Editing a minibinder against a Brevundimonas WbuC protein

The target was a WbuC family cupin fold metalloprotein from Brevundimonas.

Target sequence: MTAPHLTPSRLDELVAQARDLPRRRLHLNLHAGPDEPCQRLINAMEPDSYIPPHRHAEHTTNECLLALRGVFALIVFDETGTPLRALQFGGPDADLEVVELAPTTWHTVIALETGSVLFETKSGPYRVASAKVAAPWAPPENDPAVETYLSALTAWARDQLGARRAGERPAPLQPRPIEL

Starting binder sequence: MPKIYDLGDVVQVIADEPVSGVTSEIIEKHKQLAVDYIGDKNLDPDDFEFDQVGLHLDANNEPKLQIELRRVR

All structures and changes in binding described here were computed, and none was checked by measurement.

The first variant combined Y5Q and G54D. The binder's Y5, in strand 1, had rested on target P34, while G54, in strand 3, had only grazed target L26 and H27. With these edits, the binder was predicted to bind far less strongly than the starting design, which remained the incumbent. D54 hydrogen-bonded to target H27 and N29, but Q5 and L7 no longer packed against target P34, and the binder's H56 lost its contacts with target H31 and A32. The new polar bonds apparently could not repay those losses.

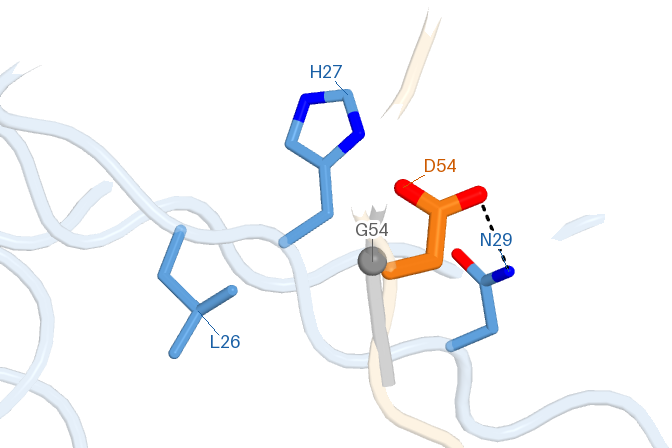
G54D beside target L26, H27 and N29, with the old side chain in gray, the new one in orange and target residues in blue. The close-ups each come from a single predicted structure, whose polar contacts are dashed; only those that persist from model to model count as bonds in the text.

Next came Q52D in strand 3 and P63L in strand 4. Q52 had scarcely reached target R23 and H27, and P63 had just brushed target R10. Computationally, this variant compared favorably with the incumbent, and both edits were carried forward. D52 formed a salt bridge with target R23, L63 lay against target R10, and the binder's D9 gained packing on target Y126. Arginine offers both a charged tip and a hydrocarbon stem, so either edit could have helped.

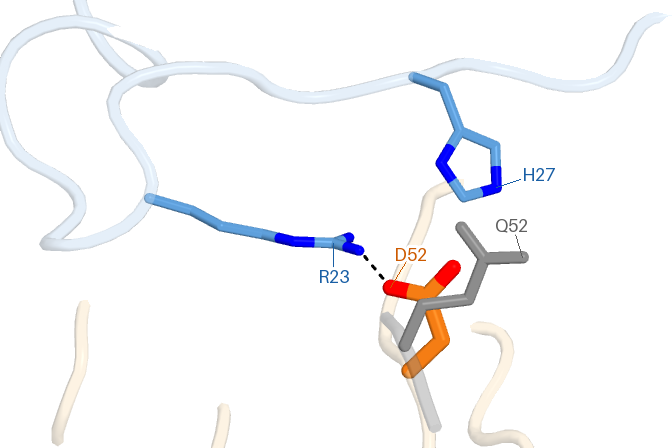
Q52D with target R23 and H27.

I27V shortened a side chain in helix 1 that had leaned on target L21. Against the incumbent, predicted binding was about equivalent, and the edit was not kept. Valine hardly reached target L21, suggesting that this contact contributed little.

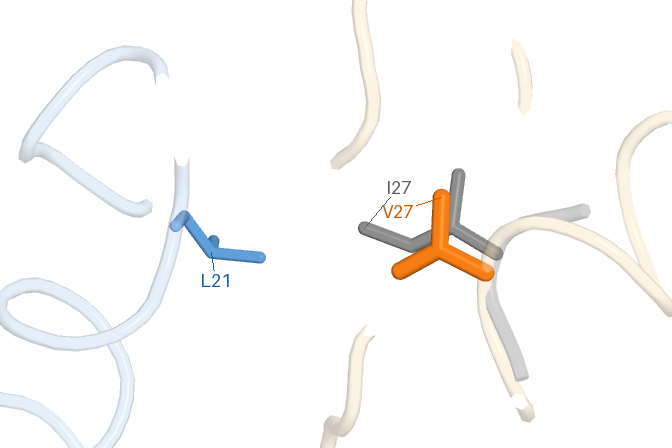
I27V with target L21.

G8A and L63E changed a loop glycine that had skimmed target V128 and the leucine lying on target R10. The pair greatly weakened predicted binding. E63 made a salt bridge with target R10 and packed against it and target L28. A8 only grazed target R127, and the binder's D9 lost its contacts with target Y126 and V128. The loop may have needed glycine's flexibility, or position 63 may have preferred a nonpolar residue.

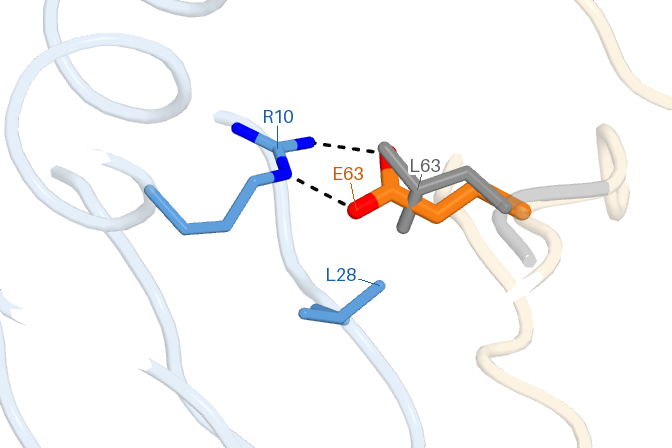
L63E with target R10 and L28.

V22P was paired with L57D. The loop residue V22 had touched target Q17, L21 and L26, while L57, in strand 3, had nestled against target P4, L28 and L30. Modelled binding deteriorated relative to the incumbent. Proline lost target L21 and a backbone hydrogen bond to target Q17. D57 gained a salt bridge with target R10 but lost target L30. Placing a charge among nonpolar groups was plausibly costly, though the proline could have shared the blame.

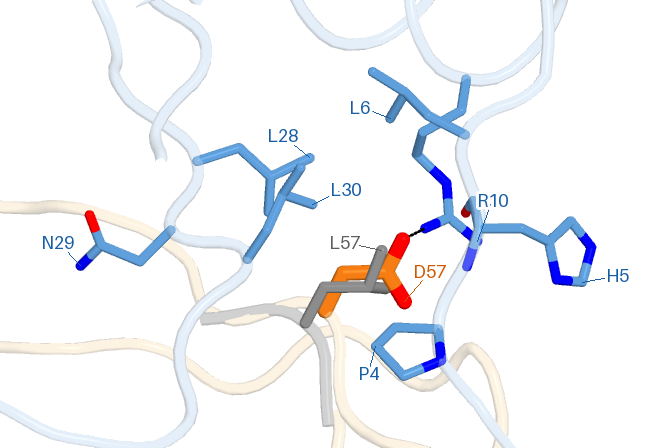
L57D with target residues including P4, R10, L28 and L30.

D9S replaced a loop aspartate that had hydrogen-bonded to target Y126 and packed against both it and target V128. With serine there, the binder was expected to bind about as strongly, and the incumbent stayed. S9 made only glancing contact with either residue, so the aspartate's interactions appeared dispensable.

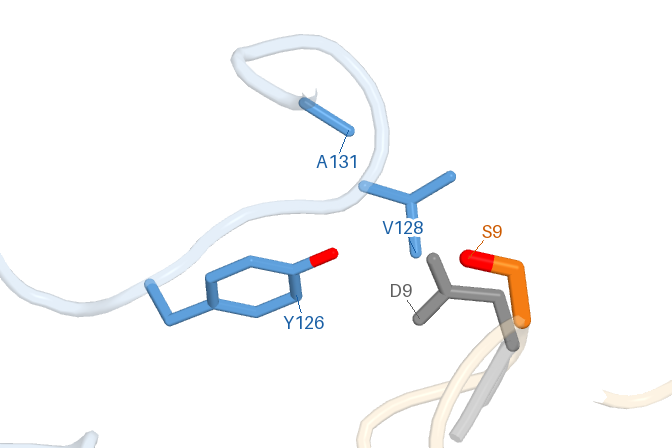
D9S with target Y126, V128 and A131.

Y5R and L55F changed the tyrosine on target P34 and a strand 3 leucine that had covered target L26 and L28 while pairing its backbone with target H27 and N29. In the computation, this variant compared very unfavorably with the incumbent. Yet R5 kept target P34 and bonded to the backbone of target A32, and F55 kept leucine's contacts while reaching target L14 and Q17. The binder's D9 lost its contacts, but those had seemed expendable, so the contacts did not explain the large drop.

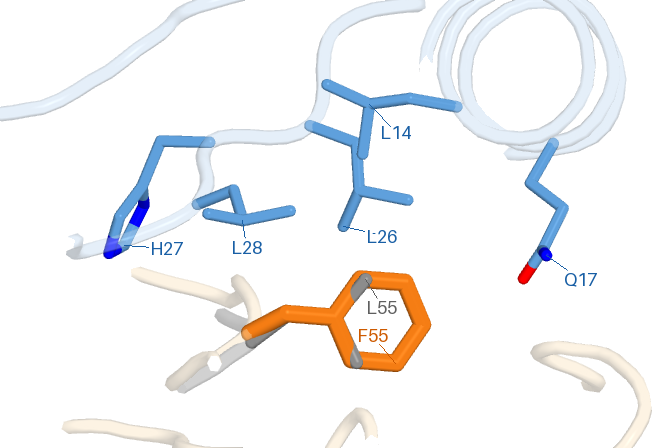
L55F with target L14, Q17, L26, H27 and L28.

D52L and L55R replaced the aspartate paired with target R23 and the leucine covering target L26 and L28. Set against the incumbent, the prediction came out far worse. The binder could not be placed reliably on the target, leaving no new contacts to interpret. A likely cause was the double mismatch of a nonpolar residue facing an arginine and a charge facing two leucines.

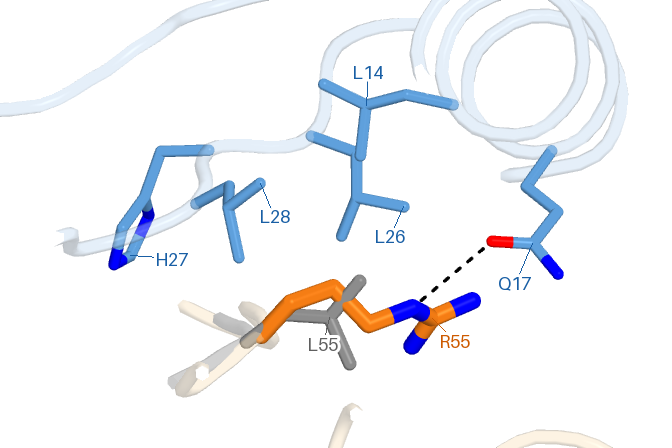
L55R with target L14, Q17, L26, H27 and L28.

L7G and L63A changed two leucines, one in a loop touching target P34 and Y126, the other on target R10. Together they weakened computed binding. G7 merely brushed target Y126 and R127, A63 scarcely reached target R10, and the binder's D9 let go of target Y126. Lost nonpolar packing was the probable reason, though the cost could not be divided between the sites.

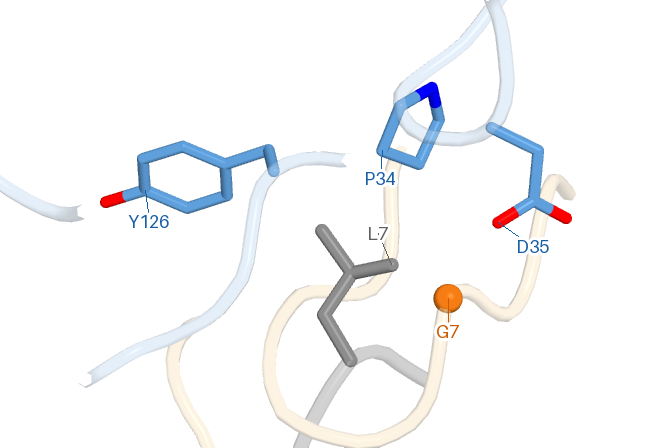
L7G with target P34, D35 and Y126.

L57K came with A59E. L57 had sat among target P4, L28 and L30, and the loop residue A59 had lightly touched the target's N-terminus. Predicted binding fell below the incumbent's. K57 bonded to the backbone of target H5 but left both leucines, E59 barely met target T2, and the binder's H56 and N61 lost hydrogen bonds. As with L57D, a charge seemed a poor fit for this nonpolar patch, although neither edit at position 57 was tested alone.

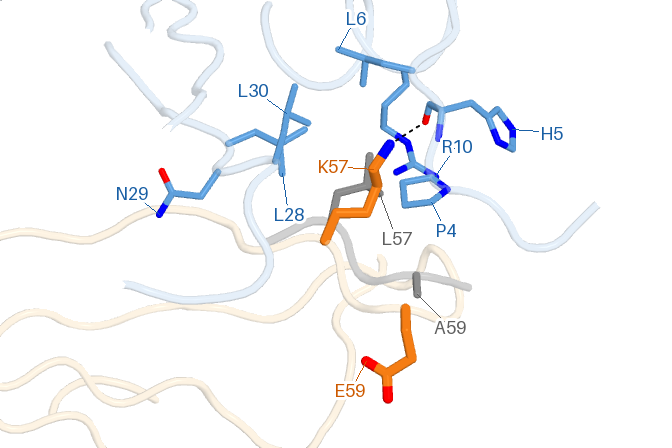
L57K and A59E with target residues including P4, H5, L28 and L30.

H56N altered a strand 3 histidine that had bonded to the backbone of target H31 and rested on target A32. With this edit, the binder was predicted to bind more strongly, and it became the incumbent. N56 kept the bond to target H31 and added bonds to target N29 and the backbone of target A32, while the binder's Y5 gained packing on target G33. Asparagine's compact amide can both donate and accept hydrogen bonds, which probably suited this stretch of exposed polar groups.

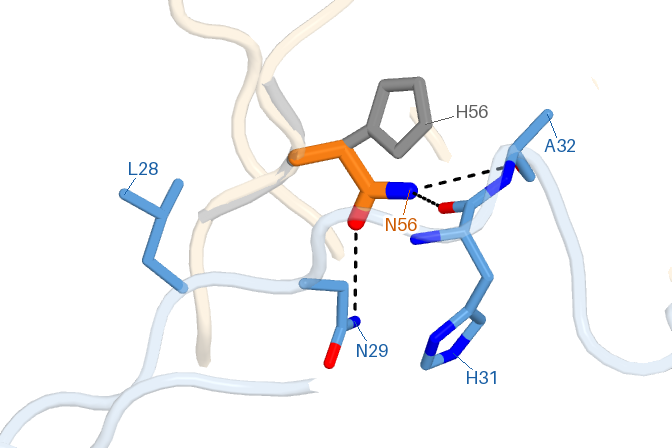
H56N with target L28, N29, H31 and A32.

N61Y replaced a strand 4 asparagine that had hydrogen-bonded to both the side chain and backbone of target H5 and, through its own backbone, to target R10. Computationally, the variant bound much less favorably than the incumbent. Y61 bonded to target H5 and the backbone of target A3, but lost the bonds to target R10 and the backbone of target H5. The binder's L57 also lost target L28 and its backbone pairing with target N29, suggesting that the bulky ring disturbed the neighboring strand's fit.

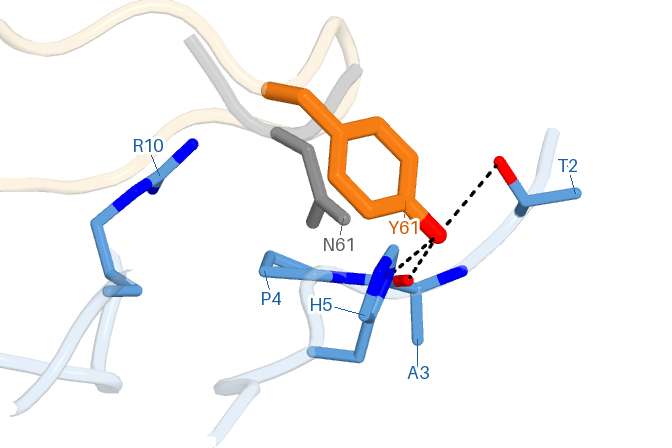
N61Y with target T2, A3, P4, H5 and R10.

L55K changed only the leucine over target L26 and L28. Relative to the incumbent, modelled binding was worse. Lysine retained that packing and the backbone pairing, and added a hydrogen bond to target Q17. However, the binder's V22 lost its bond to target Q17, its N56 lost the bond to target A32, and its Q12 came off target P34. Partly burying a charge beside two leucines probably cost more than the new bond returned.

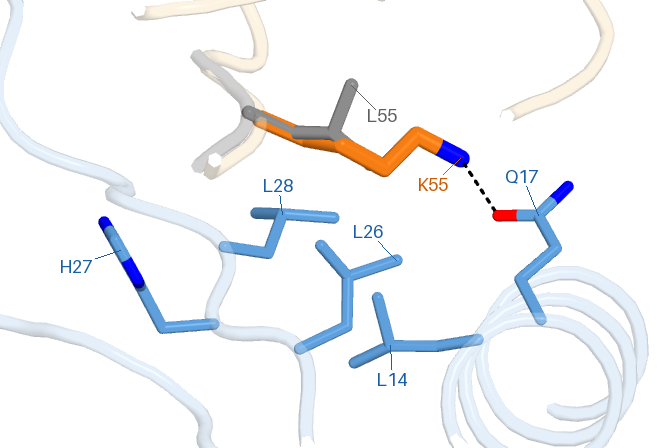
L55K with target L14, Q17, L26, H27 and L28.

V22I was combined with L63D. V22 had touched target L21 and L26 and bonded through its backbone to target Q17, while L63 had lain along target R10. The edits weakened predicted binding. I22 kept only target L26, and D63 traded packing for a salt bridge with target R10. The larger residue may have unsettled the loop, and, as with L63E, an acid may have been a poor substitute for leucine despite the opposite charge nearby.

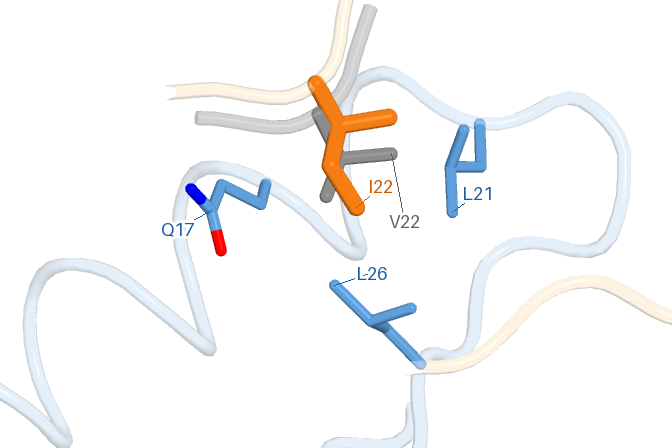
V22I with target Q17, L21 and L26.

L7F and D9S edited one loop, where L7 had contacted target P34 and Y126, and D9 had engaged target Y126 and V128. Computed binding declined versus the incumbent. F7 kept both of leucine's partners, S9 only skimmed target V128, and the binder's Y5 lost target G33. Since D9S alone had been about neutral in the previous incumbent, phenylalanine was the likelier cause, perhaps because its rigid ring fitted less well.

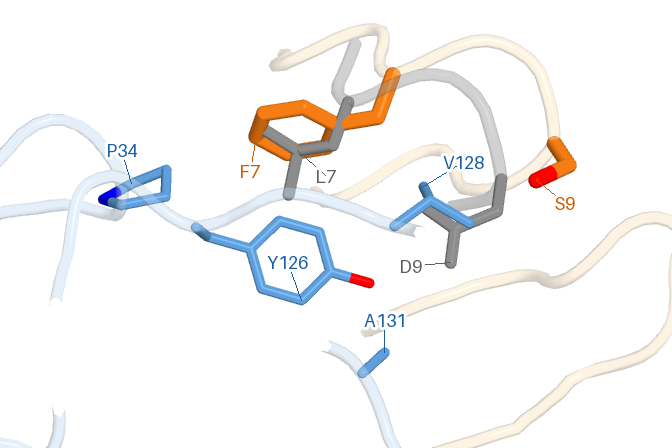
L7F and D9S with target P34, Y126, V128 and A131.

The best design overall carried Q52D, H56N and P63L. It was predicted to bind far better than the starting design, with a confidently modelled interface.

Final binder sequence: MPKIYDLGDVVQVIADEPVSGVTSEIIEKHKQLAVDYIGDKNLDPDDFEFDDVGLNLDANNELKLQIELRRVR

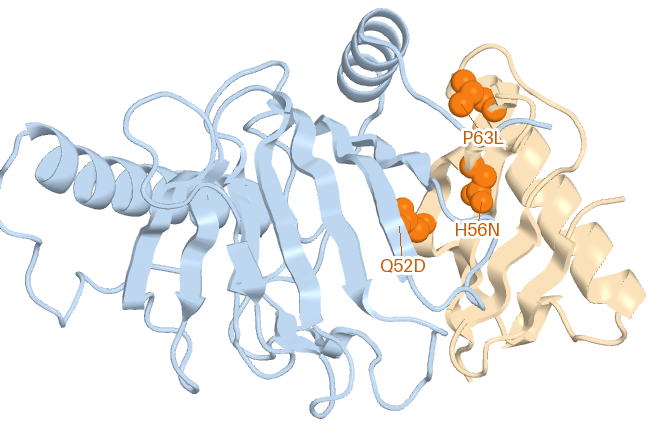
The final complex, with the target in pale blue, the binder in pale orange and the side chains changed by Q52D, H56N and P63L as orange spheres.

The predictions favored a binder whose strand 3 paired backbone to backbone with target H27 and N29, with leucines at binder positions 55 and 57 covering the nonpolar surface of target P4, L6, L26, L28 and L30. Around that core they favored compact polar side chains: asparagine at 56 for target N29, H31 and A32, and asparagine at 61 for target H5. Aspartate at 52, facing target R23, and leucine at 63, against target R10, were favored as a pair. The binder's Y5, L7, G8 and V22 also seemed worth keeping, though each was only edited alongside another position, while its D9 and I27 tolerated smaller replacements.

The predictions disfavored variants with charges at binder positions 55 or 57, acids at 63, aromatic rings at 7, 55 or 61, or both leucines at 7 and 63 trimmed away. Several of those variants gained a salt bridge or hydrogen bond and still fared worse, so the modelled target seemed to reward new polar contacts when they left the existing packing and strand pairing largely intact.